A minibinder against a DUF4065 domain-containing protein

A phenylalanine in a surface loop is the landmark of this site on a DUF4065 domain-containing protein from a Chloroflexota bacterium. The loop runs into a helix that begins with small residues and continues with charged ones. The binder is a helical miniprotein of 82 residues. Structures and effects here all come from prediction, and no experiment has confirmed them.

Target: MTTFKPFTEELAEVKLRELLIYLCERRITARSFGTSQLNTLLCLSDFLHYRRYGESITGAEYVVAEHGPWLVKFELHLDPLIDDGKIVIQSSDLGGFTQYRPMALASADLFGFNGAEIATAEQVLRATEDQSASELGDLAHSLTRWRNGNLGDPLPYELALDTQSG

Starting binder: MDKELKEKLESFAKDFKEEGVDDVEATYIIYRQLFNQFRKRKGKASEEELENMKENILDILIAMRPDDEEFIKKAKEFLKKQ

The two are predicted to dock like this:
Amino acid sequence: MTTFKPFTEELAEVKLRELLIYLCERRITARSFGTSQLNTLLCLSDFLHYRRYGESITGAEYVVAEHGPWLVKFELHLDPLIDDGKIVIQSSDLGGFTQYRPMALASADLFGFNGAEIATAEQVLRATEDQSASELGDLAHSLTRWRNGNLGDPLPYELALDTQSG
Amino acid sequence: MDKELKEKLESFAKDFKEEGVDDVEATYIIYRQLFNQFRKRKGKASEEELENMKENILDILIAMRPDDEEFIKKAKEFLKKQ
Repeated sequence: MTTFKPFTEELAEVKLRELLIYLCERRITARSFGTSQLNTLLCLSDFLHYRRYGESITGAEYVVAEHGPWLVKFELHLDPLIDDGKIVIQSSDLGGFTQYRPMALASADLFGFNGAEIATAEQVLRATEDQSASELGDLAHSLTRWRNGNLGDPLPYELALDTQSG
Repeated sequence: MDKELKEKLESFAKDFKEEGVDDVEATYIIYRQLFNQFRKRKGKASEEELENMKENILDILIAMRPDDEEFIKKAKEFLKKQ
């Protein structure tokens, strides 16, 4: 029995990092774009692609969080992007609470994606451009049923296939 | 131009057609990303930088079909909305 890194696992990690950069890049001018919205857009992209093709874009796993779906080990995936100077998190203290804005410092490399994956992400970006936090939560609920779960519960991809029940 | 890059862009164009993404939109997505990759500045793009990007993309679209006035009109209308 030999130990090796499977090709798909390495490609999945590269794609996850590049999609994070891409989403931040595409929302660089959005004042309300924070880490919650980043996690929601990432999840929508993966779940919508899974619904269409039976595969996620990134292979990432998601859990229920306070404001929507949340990428499992989000900080561990984000930290290398910060360390490499690809993303910066701006924090500001407005009205007694802290806002965290992930901002792209580099452009995503799309080489690891196919066009169907990019088309799915672009559809998500277009559909969410003018949405409130509540509307984003509703959109995510339609694919993930995240409001039906408790904090920390996993969101299995199979939920994206059931659009009529919760 | 790198052959590998050219083949990848052609693959994107094929996939975009299969997904029903129209040629103007597909070209905008691809060249926006290429333009951003060569941009020196990081962080937020200024309004001037965004308009310059759109002008460069329009120039590319016109170069693709310089005598197709309907396509050029469609490209201008599309970019105005972006």

That phenylalanine is the target's F111, within the loop from S107 to N114. The binder's first helix lies along the target's G115, I118 and A119, while its second faces L110, Y22 and E122. Each variant is built on the current lead and compared with it. Changes always refer to binder residues.

E4->F + Q37->G gives a predicted loss, and the starting design stays. E4, in the first helix, lay against the target's F111, and Q37, in the second, grazed S107 through L110. The variant cannot be placed reliably. Glycine may weaken the helix, but either change could be responsible.

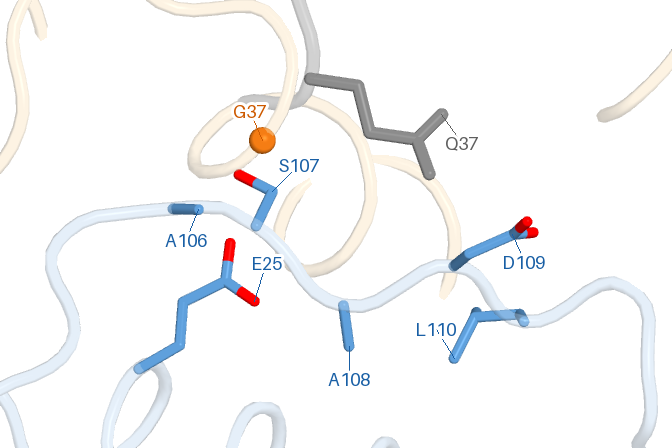
Q37->G by the target's S107 to L110, with the variant laid onto the earlier pose; in close-ups, old side chains are gray, new ones orange and target residues blue. Only one of the repeated predictions is pictured each time, with dashes for its possible hydrogen bonds; the discussion ignores those that don't recur across predictions.

Q33->R + Q37->N brings a large predicted gain and becomes the current lead. Arginine at 33, in the second helix, turns a hydrogen bond with the target's E25 into a salt bridge, while giving up Y22 and the A108 backbone. The shorter amide at 37 now hydrogen-bonds to the L110 backbone and rests against D109 and F111. Asparagine seems to fit this loop better than glutamine, though the two changes share the result.

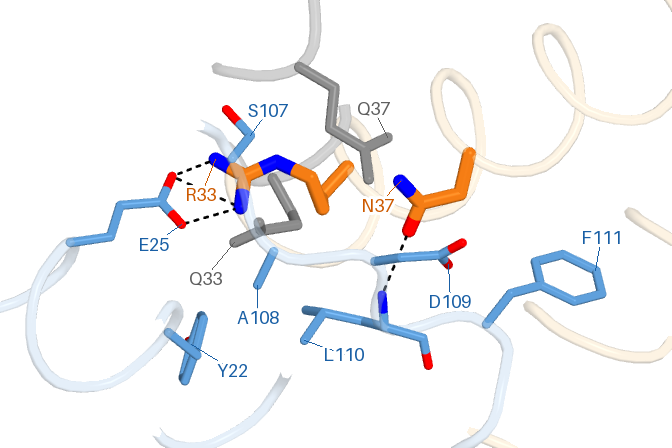
Q33->R + Q37->N with the target's Y22, E25 and S107 to F111.

L5->Q + E19->R + D22->E is predicted to impair binding severely and is dropped. In the first helix, L5 only brushed the target's F111, but E19 made a salt bridge with R52 and a hydrogen bond with Y53. D22, in the following loop, had slight contact with R126. No dependable pose emerges. Putting arginine opposite the target's R52 is a plausible cause.

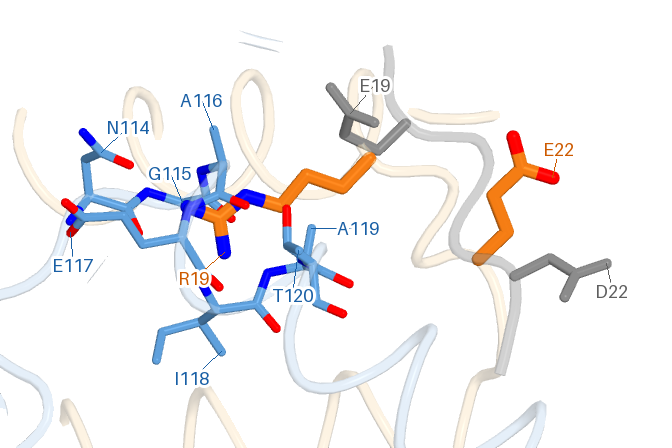
E19->R + D22->E near the target's N114 to T120, with the variant laid onto the earlier pose.

With F16->Q + A26->P + I30->M, the predicted loss is large, and the current lead stands. F16 of the first helix covered the target's G115, I118 and A119. In the second, I30 met L110, I118 and E122, and A26 lay at the margin. The new placement is uncertain, but a polar group on a greasy patch and a proline in a helix are both likely liabilities.

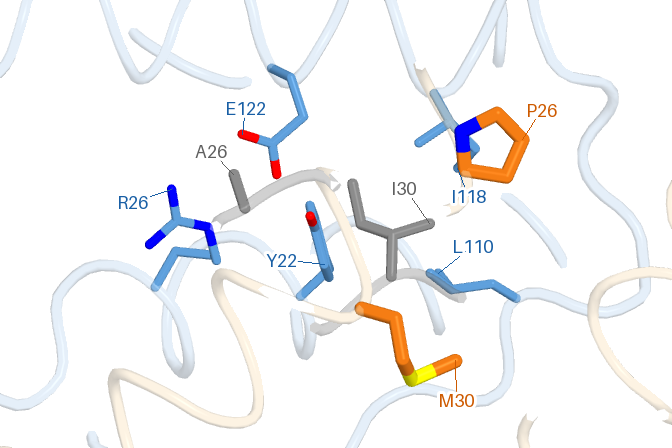
I30->M + A26->P with the target's Y22, R26, L110, I118 and E122.

L5->W + I30->V + L34->A produces a large predicted loss and is set aside, with no trustworthy pose. It adds bulk at the edge of the target's F111 while trimming both I30 and L34, the second-helix leucine that sat against L110 and F111. The smaller side chains may leave these hydrophobic residues poorly covered, although tryptophan could also interfere.

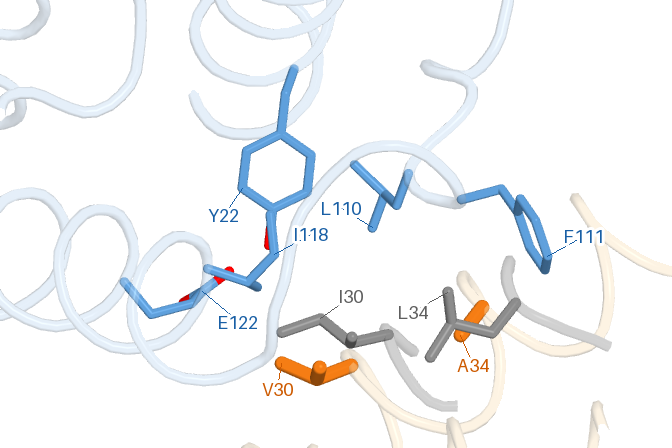
I30->V + L34->A with the target's Y22, L110, F111, I118 and E122.

D22->K + R33->Q + N36->L is predicted to improve binding, and all three changes go forward. The restored glutamine gives up the salt bridge to the target's E25, regains the A108 backbone hydrogen bond and stays against L110. Neither K22 nor L36, in the second helix, holds a lasting target contact, though the binder's D23 now reaches R126. The source of the gain is unclear, but arginine at 33 is evidently dispensable.

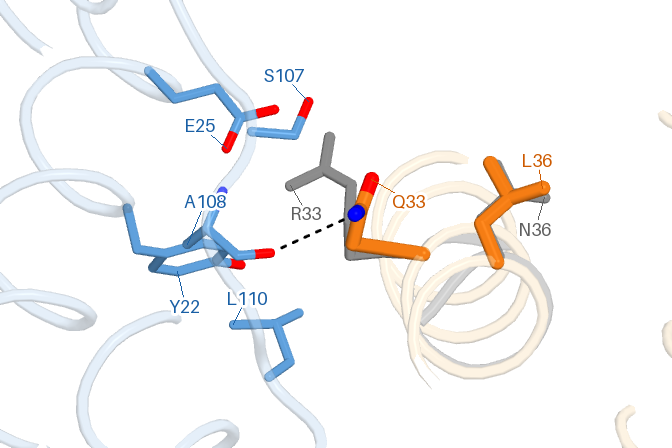
R33->Q + N36->L with the target's Y22, E25, S107, A108 and L110.

T27->I + Y31->F yields a predicted gain and takes over as the current lead. Neither second-helix position engages the target consistently, before or after. Elsewhere, the binder's F16 recovers a contact with I118 that the previous step had lost. Both changes remove a hydroxyl and might firm up the binder's own core, but the contacts offer little explanation.

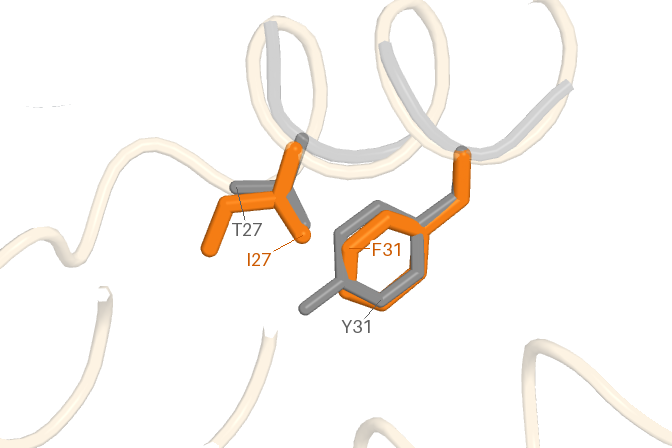
T27->I + Y31->F, with no target residue close enough to be drawn.

For F12->S + F38->L the prediction is a large loss, so neither is kept. F12, in the first helix, spanned the target's F113, N114, G115 and I118, whereas serine just skims G115. Leucine at 38, in the second helix, still meets F111 as phenylalanine did. The likelier cause is therefore the missing ring where the target's loop turns into helix.

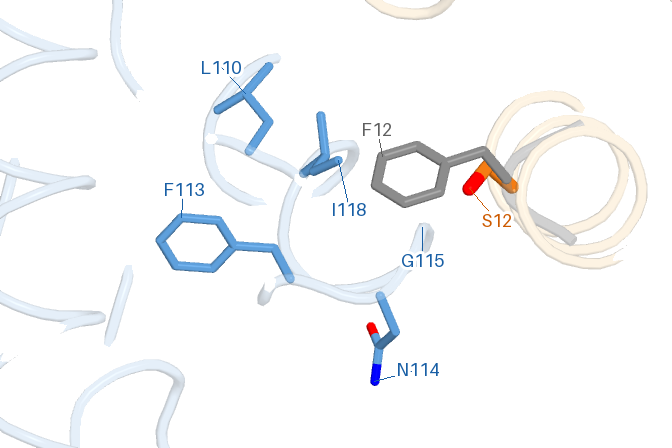
F12->S with the target's L110, F113, N114, G115 and I118.

F16->L + E19->D is predicted to impair binding and is left behind. Aspartate preserves the links to the target's R52, Y53 and A119. Leucine, however, reaches only A119, losing G115 and I118, and the binder's I30 slips off E122. This suggests that hydrophobicity alone is insufficient at 16, where a broad ring can cover the shallow surface made by glycine and alanine.

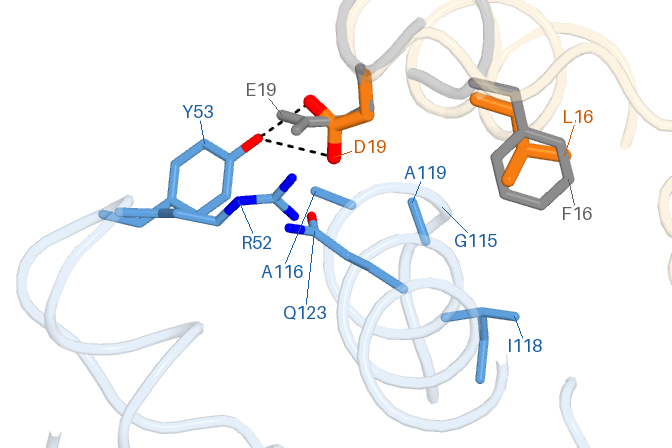
E19->D + F16->L with the target's R52, Y53, G115, I118 and A119.

D15->T + F16->V leads to a large predicted loss and is discarded. D15, in the first helix, hydrogen-bonded to the backbone of the target's G115 and A116. These residues begin a helix, where free backbone NH groups welcome a carboxylate. Threonine touches both without those bonds, valine loses steady contact altogether, and the binder's F12 leaves F113. Both changes probably contribute.

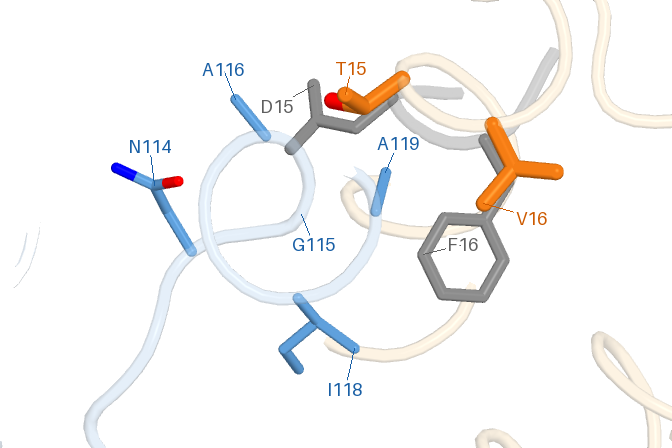
D15->T + F16->V with the target's N114, G115, A116, I118 and A119.

E19->Y + L34->I registers as a predicted loss, leaving the current lead in place. Tyrosine keeps a hydrogen bond to the target's Y53 and lies against Y53, A116 and A119, but cannot form the salt bridge with R52. Isoleucine retains L110 and F111. The missing charge may matter, as may the lower helical preference of a beta-branched residue at 34.

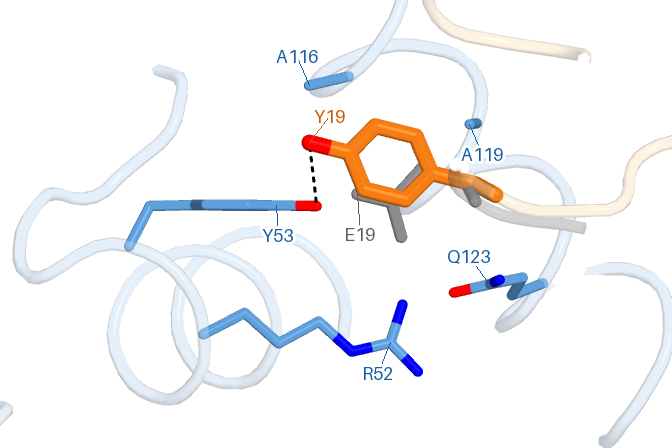
E19->Y with the target's R52, Y53, A116, A119 and Q123.

D15->E + D23->L + N37->E is predicted to impair binding greatly and is not retained. The longer acid at 15 keeps the bond to the target's G115 but loses A116. Leucine removes the salt bridge that the binder's loop residue D23 makes with R126. Glutamate at 37 replaces hydrogen bonds to the A108 and L110 backbone with a negative charge beside D109. The binder shifts, and any of these could be the trigger.

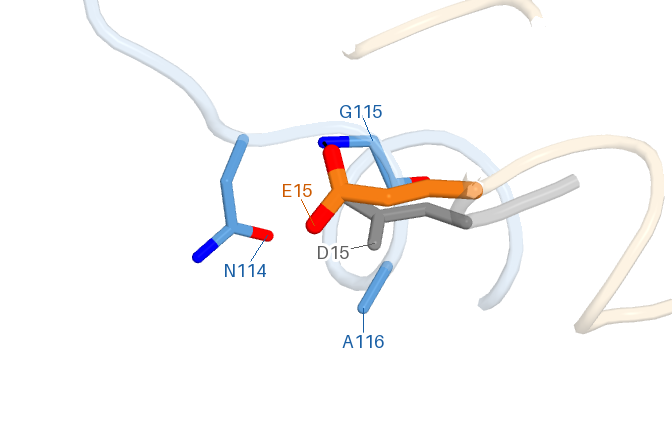
D15->E with the target's N114, G115 and A116.

A large predicted loss follows E19->K + L34->K, which is dropped. Lysine replaces both the acidic partner of the target's R52 and the leucine against L110 and F111. The pose is too uncertain to read, but repulsion at the first position and a charge on hydrophobic surface at the second would both be unfavorable.

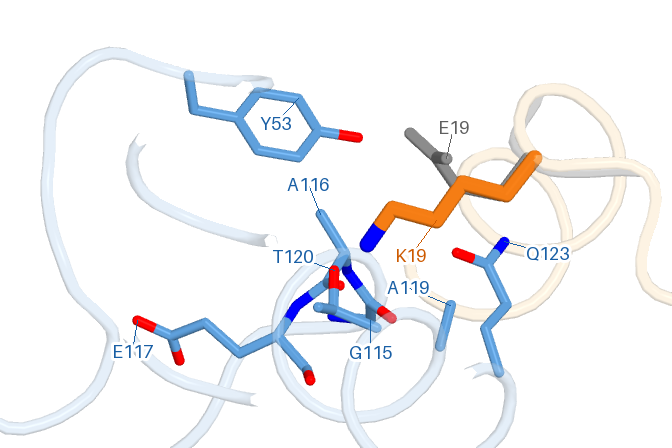
E19->K near the target's Y53, A116, A119 and Q123, with the variant laid onto the earlier pose.

K8->Q + D23->L + I30->Y also comes out as a large predicted loss, and the current lead holds. K8, in the first helix, lay along the target's F111 and hydrogen-bonded to the backbone of F111 and F113. D23 paired with R126, and I30 fitted against I118 and E122. Tyrosine may be too bulky there, but without a credible pose the effects cannot be separated.

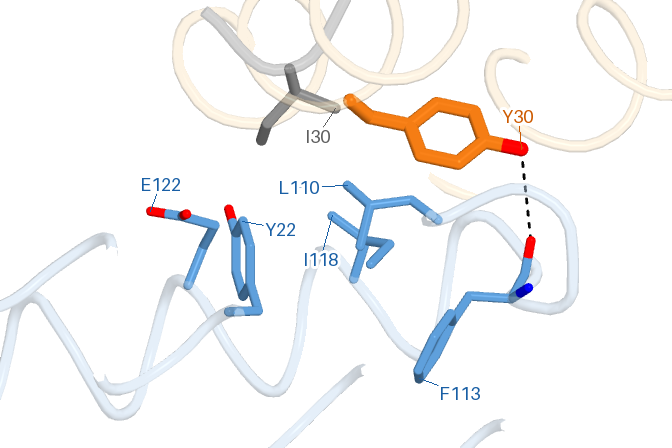
I30->Y with the target's Y22, L110, F113, I118 and E122.

N37->Y + R41->K is predicted to impair binding and goes no further. N37 bonded to the target's A108 and L110 backbone, and R41, one helical turn along, formed a salt bridge with D109. Neither replacement keeps a stable contact, even though lysine preserves the charge. The binder moves and loses its D23 pairing with R126, suggesting that the grip on this loop helps position the whole interface.

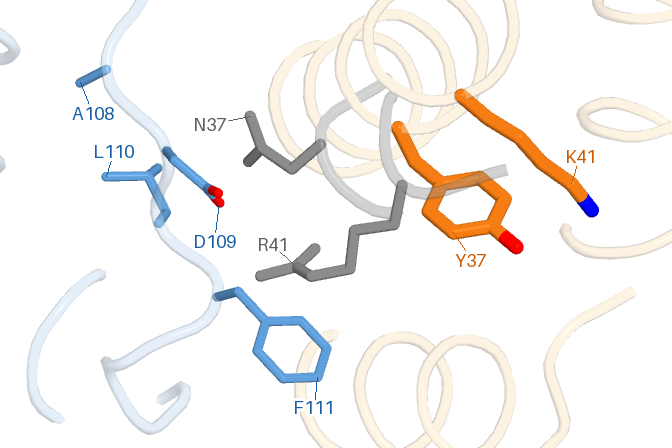
N37->Y + R41->K with the target's A108, D109, L110 and F111.

F31->L + Q33->K leaves predicted binding essentially unchanged, so the current lead stays. Position 31 remains without a regular target partner. Lysine at 33 trades the A108 backbone bond for a salt bridge with the target's E25 and a hydrogen bond with S107, while still touching L110. Several long polar side chains appear to serve here, each finding its own partners.

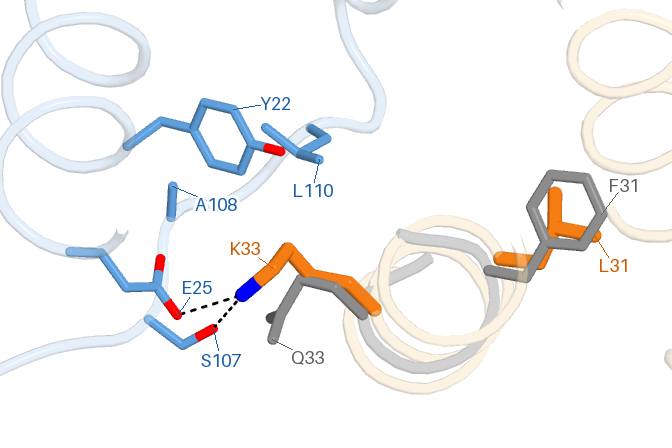
Q33->K + F31->L with the target's Y22, E25, S107, A108 and L110.

F12->R + D15->H + E19->G results in a large predicted loss and is rejected. The first helix gives up its ring against the target's F113 and I118, its bonds to the G115 and A116 backbone, and its links to R52 and Y53. The binder adopts a different pose, with R12 pairing with D79 and D83 and touching I82 and I89. These new contacts apparently cannot replace the original ones.

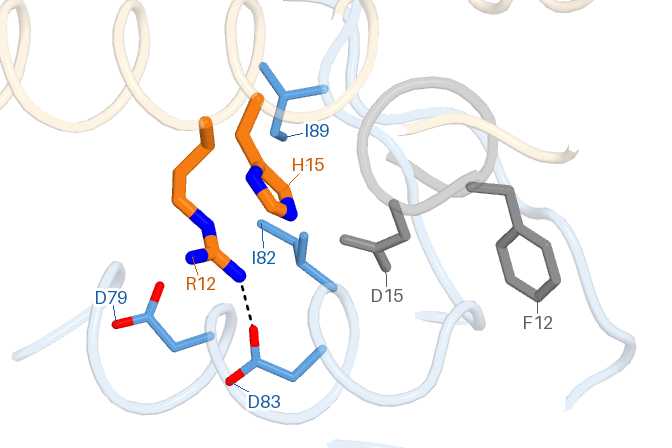
F12->R + D15->H with the target's D79, I82, D83 and I89, the old binder laid onto the new pose.

K8->H + F16->Y makes no appreciable difference to predicted binding and is not adopted. Histidine stays against the target's F111 without lysine's backbone bonds, and tyrosine covers G115, I118 and A119 as phenylalanine did. The binder's D15 side-chain bonds and the E19 salt bridge also disappear, while its E18 gains a salt bridge with R126 close to the like-charged E122. Individual polar links thus seem exchangeable when the aromatic coverage survives.

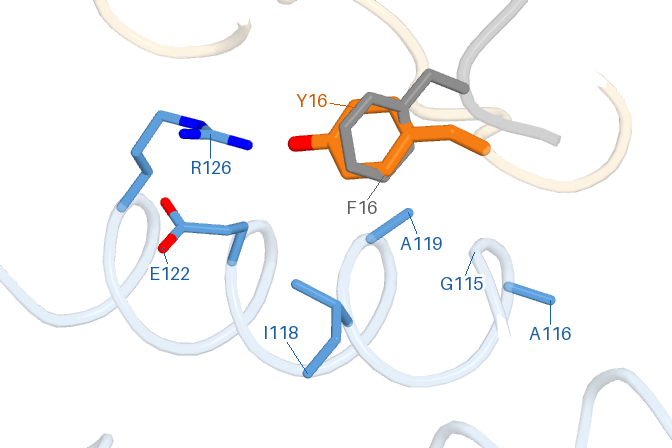
F16->Y with the target's G115, A116, I118, A119, E122 and R126.

The best design overall is the lead established by T27->I + Y31->F, which also carries D22->K + N36->L + Q37->N. It shows a large predicted gain over the start, with a confidently modelled interface.

Final binder: MDKELKEKLESFAKDFKEEGVKDVEAIYIIFRQLFLNFRKRKGKASEEELENMKENILDILIAMRPDDEEFIKKAKEFLKKQ

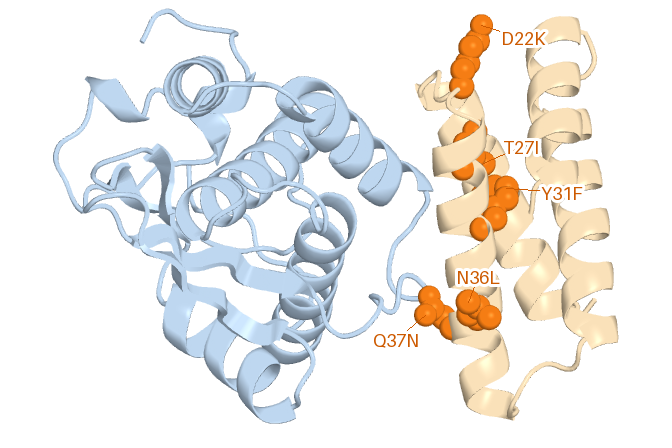
The final complex, with the target pale blue, the binder pale orange and side chains that differ from the start as orange spheres.

The predictions favor a hydrophobic center, though every variant combines changes and single positions are read by inference. On the binder, this means phenylalanine at 12 and an aromatic ring at 16, spanning the target's F113, G115, I118 and A119. Isoleucine at 30 adds contact with I118, leucine at 34 covers L110 and F111, and F38 also meets F111.

Around that center, the favored side chains are short polar ones that reach the target's backbone: aspartate at 15 for G115 and A116, and asparagine at 37 for A108 and L110. Acids at 19 and 23 complement the target's R52 and R126, and arginine at 41 complements D109. Position 33 accepts glutamine, lysine or arginine, position 8 seems to tolerate histidine, and the hydrophobic pair at 27 and 31 appears to help indirectly. The predictions argue against shrinking the central side chains or making them polar, placing positive charge at 19, and putting an acid or a bulky ring at 37.